The target was a bacterial YPDG domain-containing protein, possibly a single domain of a longer chain. Its binding site spanned several strands and adjoining loops and was rich in acidic residues.

Target sequence: MTYPDGSKDTVDVTVTVSEPDAPVVKDDESFAPEYEDGKGKPGEDAKVDAPKFTDKDGNSTTAPEGTKFAPGENAPEGVKVDEATGEITVPVSADAKPGDKITVPVVVTYPDGSKDTVDVTVTSQSLGSL

Starting design, a 69-residue minibinder: SKYYKKKLKSIAFLIQKRLKKILRKFYNYFAKKNKSPKLTNKVGVILTKIQKILTRIRLRIVKIINKLN

Backbone model:
């Protein structure tokens, strides 16, 4: 059986497959997501805006195209995260008291497969009595 | 120099990422072992606050680095 011209091929054809310019910096080492805290009234859904991203220089930037968002491990029941935007919907219990807090973990998966996890807190507001 | 500024900012960025990973691993381990949703939520709130503080510290460090001569 004839080996391909790359004797390198039998050891690791996949090595030669990564024809990109090295070194490759992972997306999770280039972007930092942050959420603003959310607020919601008992018995209603709280909405949390999409996260903002910063780069290594501290400048605002956008996530790479194809970045996906999902609820992280131990997310509260009923939390929904928009896969494309990272917007969050958090049901606030009708029994929540003013100042109660809910923590929502969000996993950010970049196009290169690297991941970040970012947390956001949603605080229950008073219902406006006095 | 520009080279040192870029290197320092990258180091601060990676340190923040590593600390956030450590906090995440602690939270997940605690949540799995503890089994109390109320206590787990309390810990999550504290760790979220720490993560925001780490972000503020990094951004403050970046501003200081940018002003070095």
């Amino acid at each position: 059986m004839t080996y391909p011209d790359g004797s390198k091929d039998t050891v690791d054809v996949t090595v030669t497959v990564s024809e990109p310019d090295a070194p490759v910096v992972k997306d999770d080492e280039s972007f930092a997501p942050e959420y603003e805290d959310g607020k919601g009234k008992p018995g209603e859904d709280a909405k949390v805006d999409a996260p903002k991203f910063t780069d290594k220089d501290g400048n605002s930037t956008t996530a790479p195209e194809g970045t996906k968002f999902a609820p992280g491990e131990n997310a509260p029941e009923g939390v929904k995260v928009d896969e494309a935007t990272g917007e969050i919907t958090v049901p606030v219990s009708a029994d929540a008291k003013p100042g109660d807090k809910i923590t929502v973990p969000v996993v950010v998966t970049y196009p290169d497969g690297s991941k970040d996890t970012v947390d956001v807190t949603v605080t229950s507001q008073s219902l406006g009595s006095l | 120099s520009k080279y040192y500024k870029k290197k320092l900012k990258s180091i601060a960025f990676l340190i923040q990422k590593r600390l956030k990973k450590i906090l995440r691993k602690f939270y997940n381990y605690f949540a799995k072992k503890n089994k109390s949703p109320k206590l787990t939520n309390k810990v999550g709130v504290i760790l979220t606050k720490i993560q925001k503080i780490l972000t503020r510290i990094r951004l403050r460090i970046v501003k200081i680095i940018n002003k070095l001569n």

All structures and outcomes here were computational predictions, untested by experiment. The starting design met the target with two helices, both presenting lysines and arginines. Each variant was built from the incumbent, the best design up to that point, and compared with it.

Variant 1 changed K to S at position 52, in helix 2, and predicted affinity fell. The lysine had formed a salt bridge with target D37 and a hydrogen bond to the backbone of target Y35. Serine, short and uncharged, kept neither, and a new backbone hydrogen bond from binder G44 to target T103 evidently did not compensate.

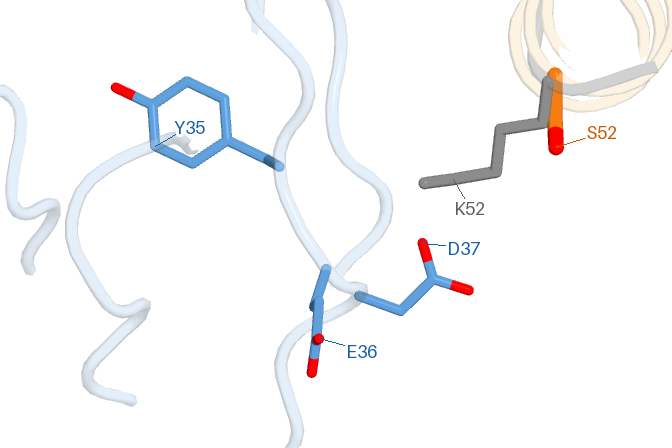
K to S at position 52 beside target Y35, E36 and D37, with the old side chain gray, the new one orange and target residues blue. Here and below, any dashes link polar atoms that lie close in one sampled model; a bond that most other predictions lack is treated as absent in the text.

Variant 2, G to T at position 44 in helix 2, was predicted to bind worse. Glycine had only grazed target T103, whereas threonine rested against it. The added contact did not explain the decline, and the starting design remained the incumbent.

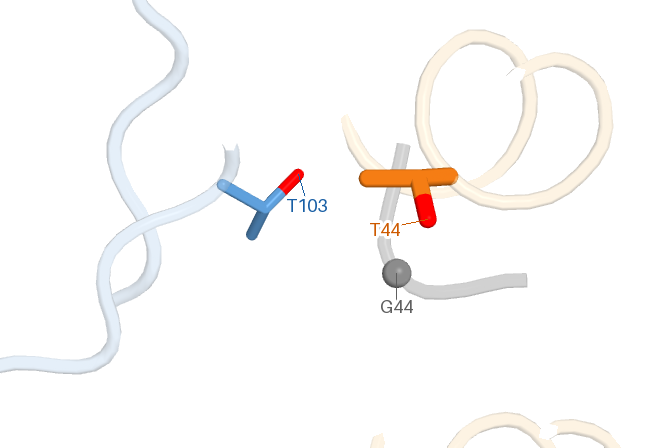
G to T at position 44, with target T103.

Variant 3 combined F to M at position 13, A to R at position 31 and K to D at position 52, and was predicted to destabilize the complex severely. No reliable binding arrangement emerged. In helix 1, binder F13 had lain against target E29 through A32, D55 and K56, while A31 had merely brushed target N74. Losing the ring and placing an acid near target D37 were both plausible, but inseparable, causes.

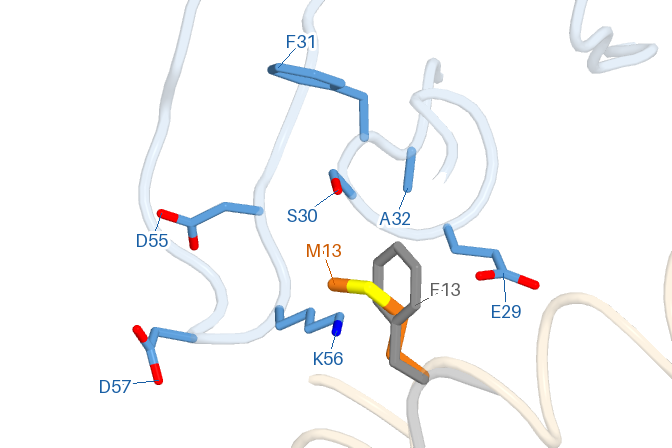
F to M at position 13, laid onto the earlier design's pose, with target E29 through A32 and D55 through D57.

Variant 4 made the changes K to N at position 20, N to Y at position 28 and K to E at position 52. Predicted affinity fell steeply, and the binder could not be placed with confidence. In helix 1, K20 had paired with target E34, and N28 had lightly touched target E73 and N74. Removing two lysines and adding an acid probably suited this negative surface poorly.

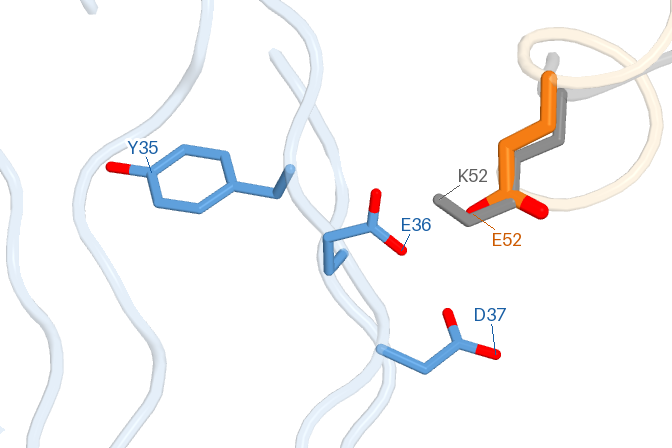
K to E at position 52, with target Y35, E36 and D37.

Variant 5 carried F to S at position 13, R to E at position 24 and V to A at position 62, a set predicted to be very harmful. Its position on the target was uncertain. Besides removing the aromatic ring, it reversed the helix 1 charge that had paired with target D119 beside T117, and shortened the helix 2 side chain touching target D57. Any of these could have contributed.

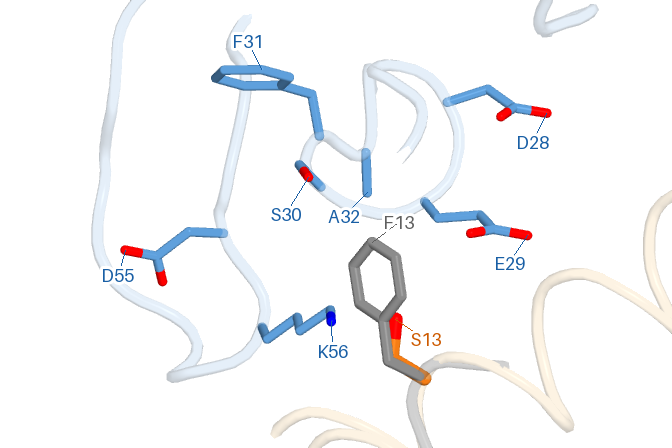
F to S at position 13, laid onto the earlier design's pose, with target D28 through A32, D55 and K56.

Variant 6, with K to M at position 17, T to R at position 48 and Q to F at position 51, was predicted to bind far worse and yielded no dependable model of the complex. K17 in helix 1 had hydrogen-bonded to the backbone of target D28 and F31, touched A32 and paired with D116; methionine lacks the amino group for such polar contacts. In helix 2, T48 had sat against target D119 and V120, and Q51 had hydrogen-bonded to D119, so bulkier replacements may also have fitted badly.

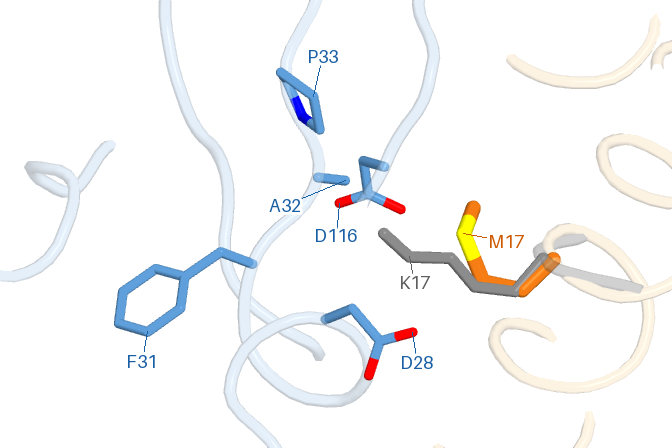
K to M at position 17, laid onto the earlier design's pose, with target D28, F31, A32, P33 and D116.

Variant 7 changed L to G at position 14, K to R at position 17 and Y to D at position 27, all in helix 1, and was predicted to diminish binding greatly. The binding mode was unresolved. L14 had leaned on target E29, while Y27 had no lasting partner. Arginine preserved the charge at 17 but not the shape, and glycine tends to weaken helices, though neither effect was isolated.

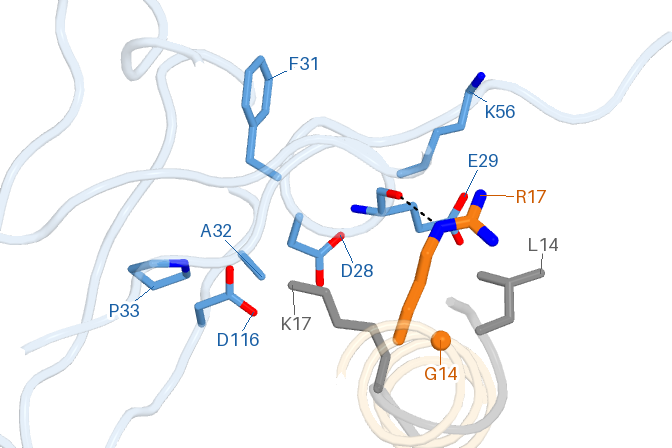
K to R at position 17 and L to G at position 14, with nearby target residues including D28, E29, F31 and D116.

Variant 8, L to D at position 59 in helix 2, was predicted to destabilize the complex. Leucine had covered target G58, and aspartate lost that contact, perhaps repelled by the acidic loop. Binder K17 gained a contact with target D28, but the links from binder F13, K20 and R58 to target S30, E34 and T54, respectively, disappeared.

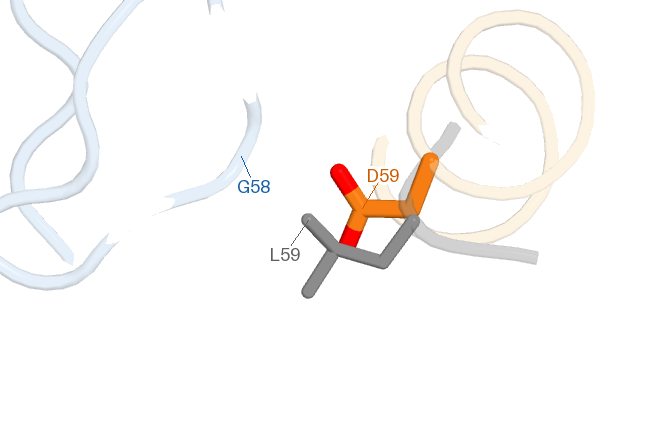
L to D at position 59, with target G58.

Variant 9 combined K to R at position 9, A to S at position 31 and V to G at position 62, and predicted affinity fell. In helix 1, arginine kept the lysine's salt bridge to target D57, serine stayed marginal to target N74, and K6 gained a bridge to D57. Glycine gave up the valine's contact with D57, making it the likeliest, though unproven, cause.

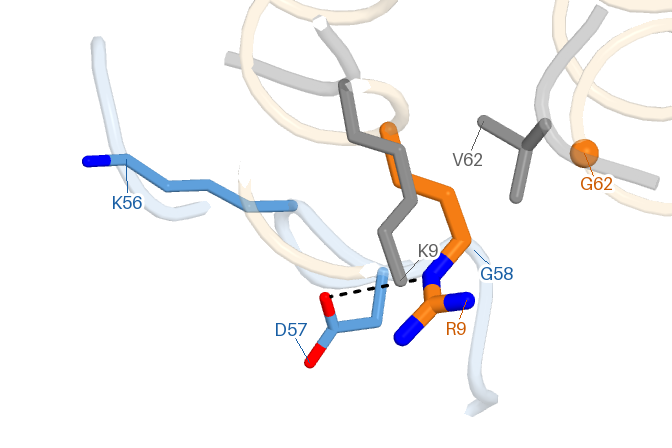
K to R at position 9 and V to G at position 62, with target K56, D57 and G58.

Variant 10 changed S to N at position 10, F to Y at position 13 and Y to Q at position 27, and was predicted to bind much worse. No trustworthy placement was found. Of these helix 1 residues, S10 had only skimmed target K56 and Y27 had lacked a stable contact, so suspicion fell on the extensively engaged position 13.

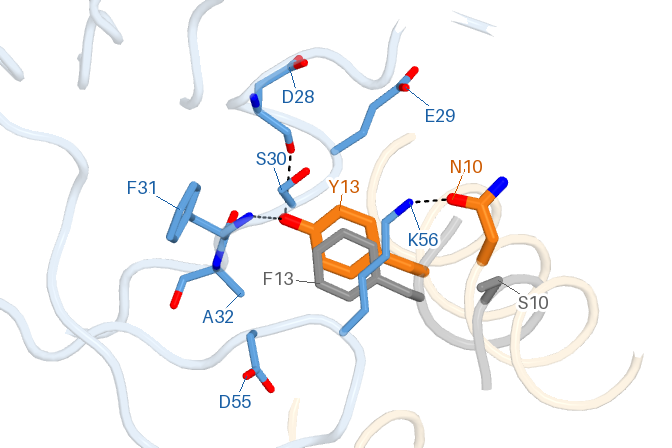
F to Y at position 13 and S to N at position 10, with target D28 through A32, D55 and K56.

Variant 11 brought together K to E at position 2, T to V at position 48 and T to S at position 55, and was predicted to boost binding. Position 2, in helix 1, was out of contact before and after. In helix 2, valine kept threonine's contacts with target D119 and V120, possibly suiting V120 better by being nonpolar. Serine barely reached target E34, to which threonine had hydrogen-bonded. Binder N28 settled against target E73, while F13 left target D55. No single change could be credited, and all three were carried into the new incumbent.

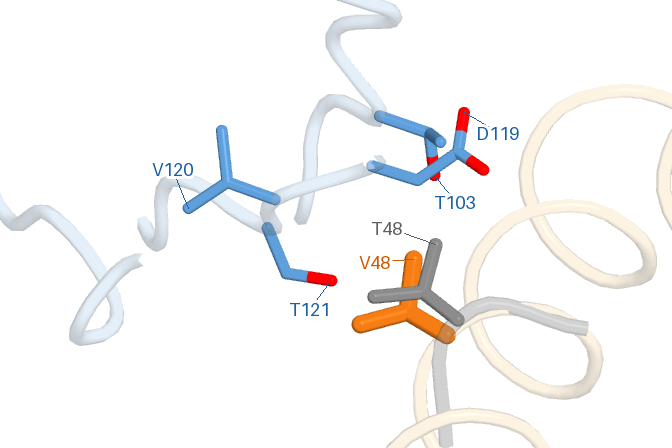
T to V at position 48, with target T103, D119, V120 and T121.

Variant 12 changed F to Y at position 13 alone, and predicted affinity fell sharply. Tyrosine retained the ring's contacts and added hydrogen bonds to the backbone of target F31 and A32, so the contacts did not account for the loss. One possibility was that burying a hydroxyl there cost more than those bonds returned.

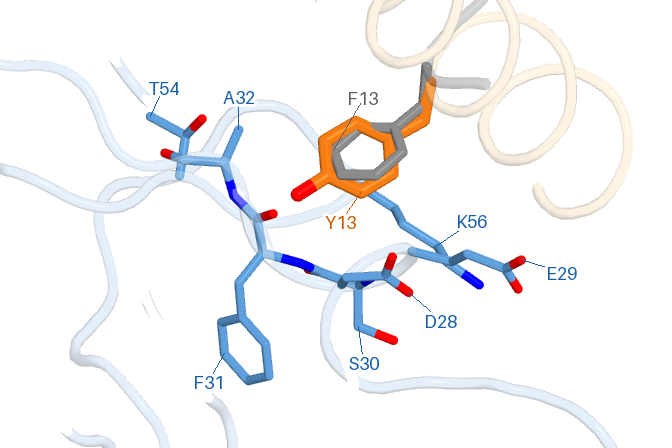
F to Y at position 13, with target D28 through A32, T54 and K56.

Variant 13, K to Y at position 52, was predicted to be harmful. The lysine's bonds to target Y35 and D37 gave way to a glancing contact with E34, although binder R56 gained a salt bridge to that glutamate. As with serine, a neutral side chain apparently could not replace the long cation.

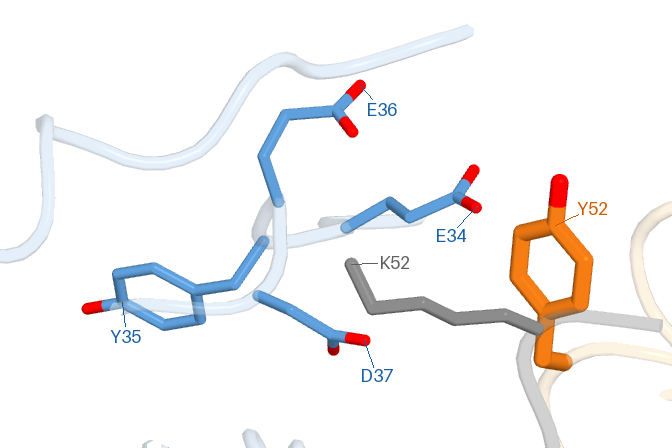
K to Y at position 52, with target E34 through D37.

Variant 14, I to L at position 53 in helix 2, was predicted to be harmless but brought no clear gain. Neither side chain engaged the target, and the incumbent was retained.

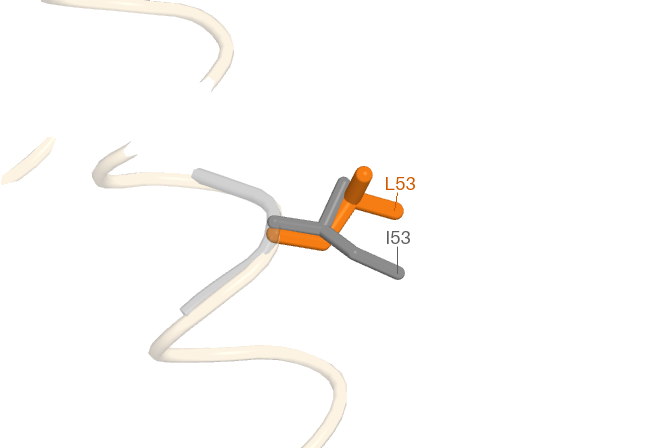
I to L at position 53, with no target residue close enough to be drawn.

Variant 15 changed S to Y at position 10 and was predicted to stabilize the complex greatly. Where serine had scarcely reached target K56, tyrosine lay against it and hydrogen-bonded to the backbone of target E29, probably tying helix 1 to two loops at once. Binder K6 gained a salt bridge to target D57, V62 shifted from target D57 to G58, and N28 lost its contacts with target E73 and N74. This variant became the incumbent.

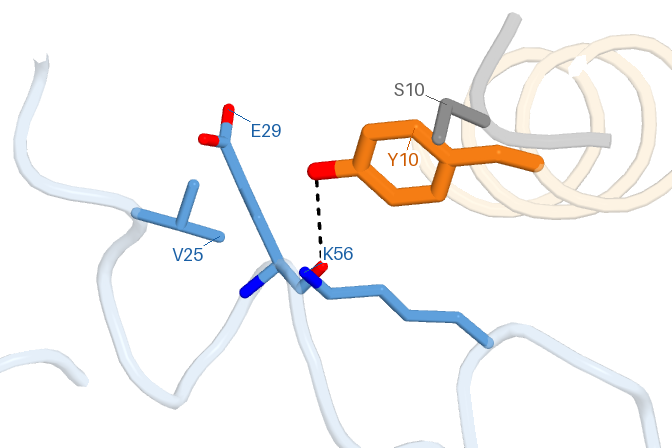
S to Y at position 10, with target V25, E29 and K56.

Variant 16, with Y to F at position 4, S to T at position 55 and R to W at position 58, was predicted to bind worse. Position 4, in helix 1, stayed clear of the target. At 55, serine hydrogen-bonded to target E34 in the incumbent, and threonine did likewise. In helix 2, tryptophan lay against target T54 and G58 but lost arginine's hydrogen bonds to T54 and the D55 backbone, a plausible cause. Binder K9, K17 and K20 also lost contacts, including the K20 bridge to target E34.

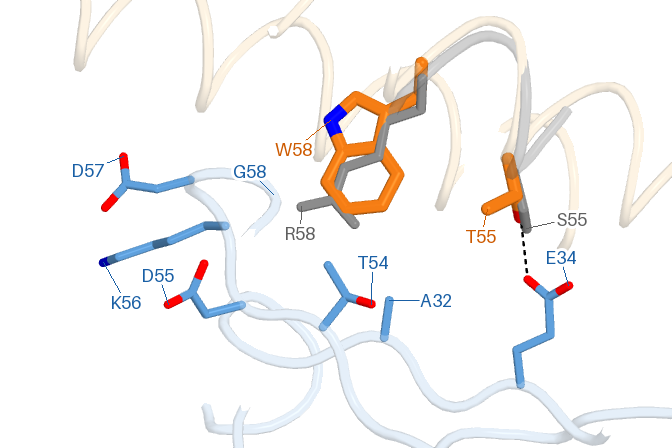
R to W at position 58 and S to T at position 55, with target A32, E34 and T54 through G58.

Variant 17, I to K at position 22 in helix 1, left predicted affinity essentially unchanged and was not kept. Neither residue held a contact with the target, so the extra positive charge had no partner.

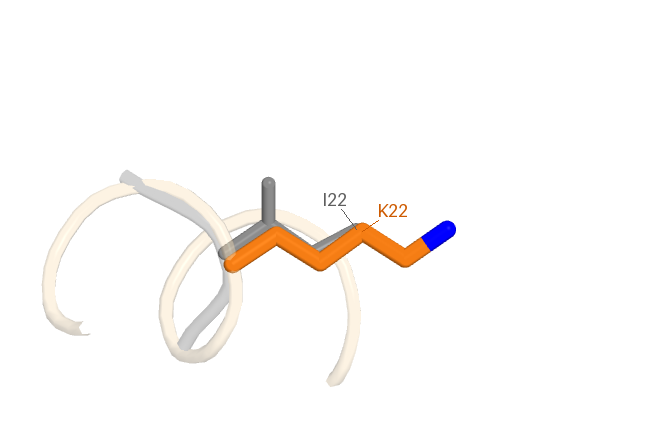
I to K at position 22, with no target residue near enough to be shown.

Variant 18 combined Y to L at position 10, G to S at position 44 and K to R at position 52, and was predicted to diminish binding. Leucine still met target K56 but lost the hydrogen bond to E29. Serine bonded to target T103, arginine kept the lysine's contacts while adding a bridge to target E34, and binder R58 gained a bond to the target K56 backbone. The lost tyrosine or the filling of position 44 may have outweighed these additions.

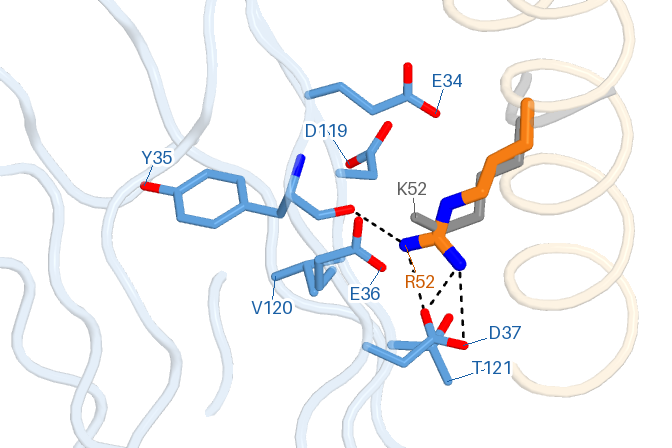
K to R at position 52, with target E34 through D37 and D119 through T121.

The best design overall was variant 15, which had a confidently modelled interface and was predicted to bind far better than the start. It carried K to E at position 2, S to Y at position 10, T to V at position 48 and T to S at position 55.

Final sequence: SEYYKKKLKYIAFLIQKRLKKILRKFYNYFAKKNKSPKLTNKVGVILVKIQKILSRIRLRIVKIINKLN

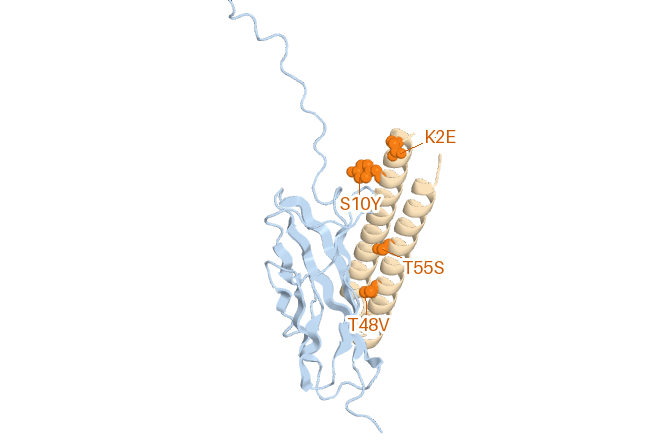
The whole final complex, with the target pale blue, the binder pale orange and side chains that differ from the start as orange spheres.

The predictions favored a binder with two aromatic residues in helix 1: phenylalanine at 13 against the target's E29 to A32 stretch, and tyrosine at 10 reaching both target K56 and the E29 backbone. Around them, the preferred design matched target acids with long cations, pairing binder K6 and K9 with D57, K17 with D116, K20 with E34, K21 with D28, R24 with D119 and K52 with D37. Among these, only position 52 was tested alone.

In helix 2, the predictions also favored leucine at 59 over target G58 and glycine at 44 beside target T103. With less certainty, they supported valine at 48 and 62, a small hydroxyl side chain at 55 and arginine at 58. They disfavored replacing F13, even with tyrosine, removing the positive charge at 52, and putting an acid at 59. Additional contacts did not by themselves raise predicted affinity, and the single changes away from the interface, at 22 and 53, made little difference.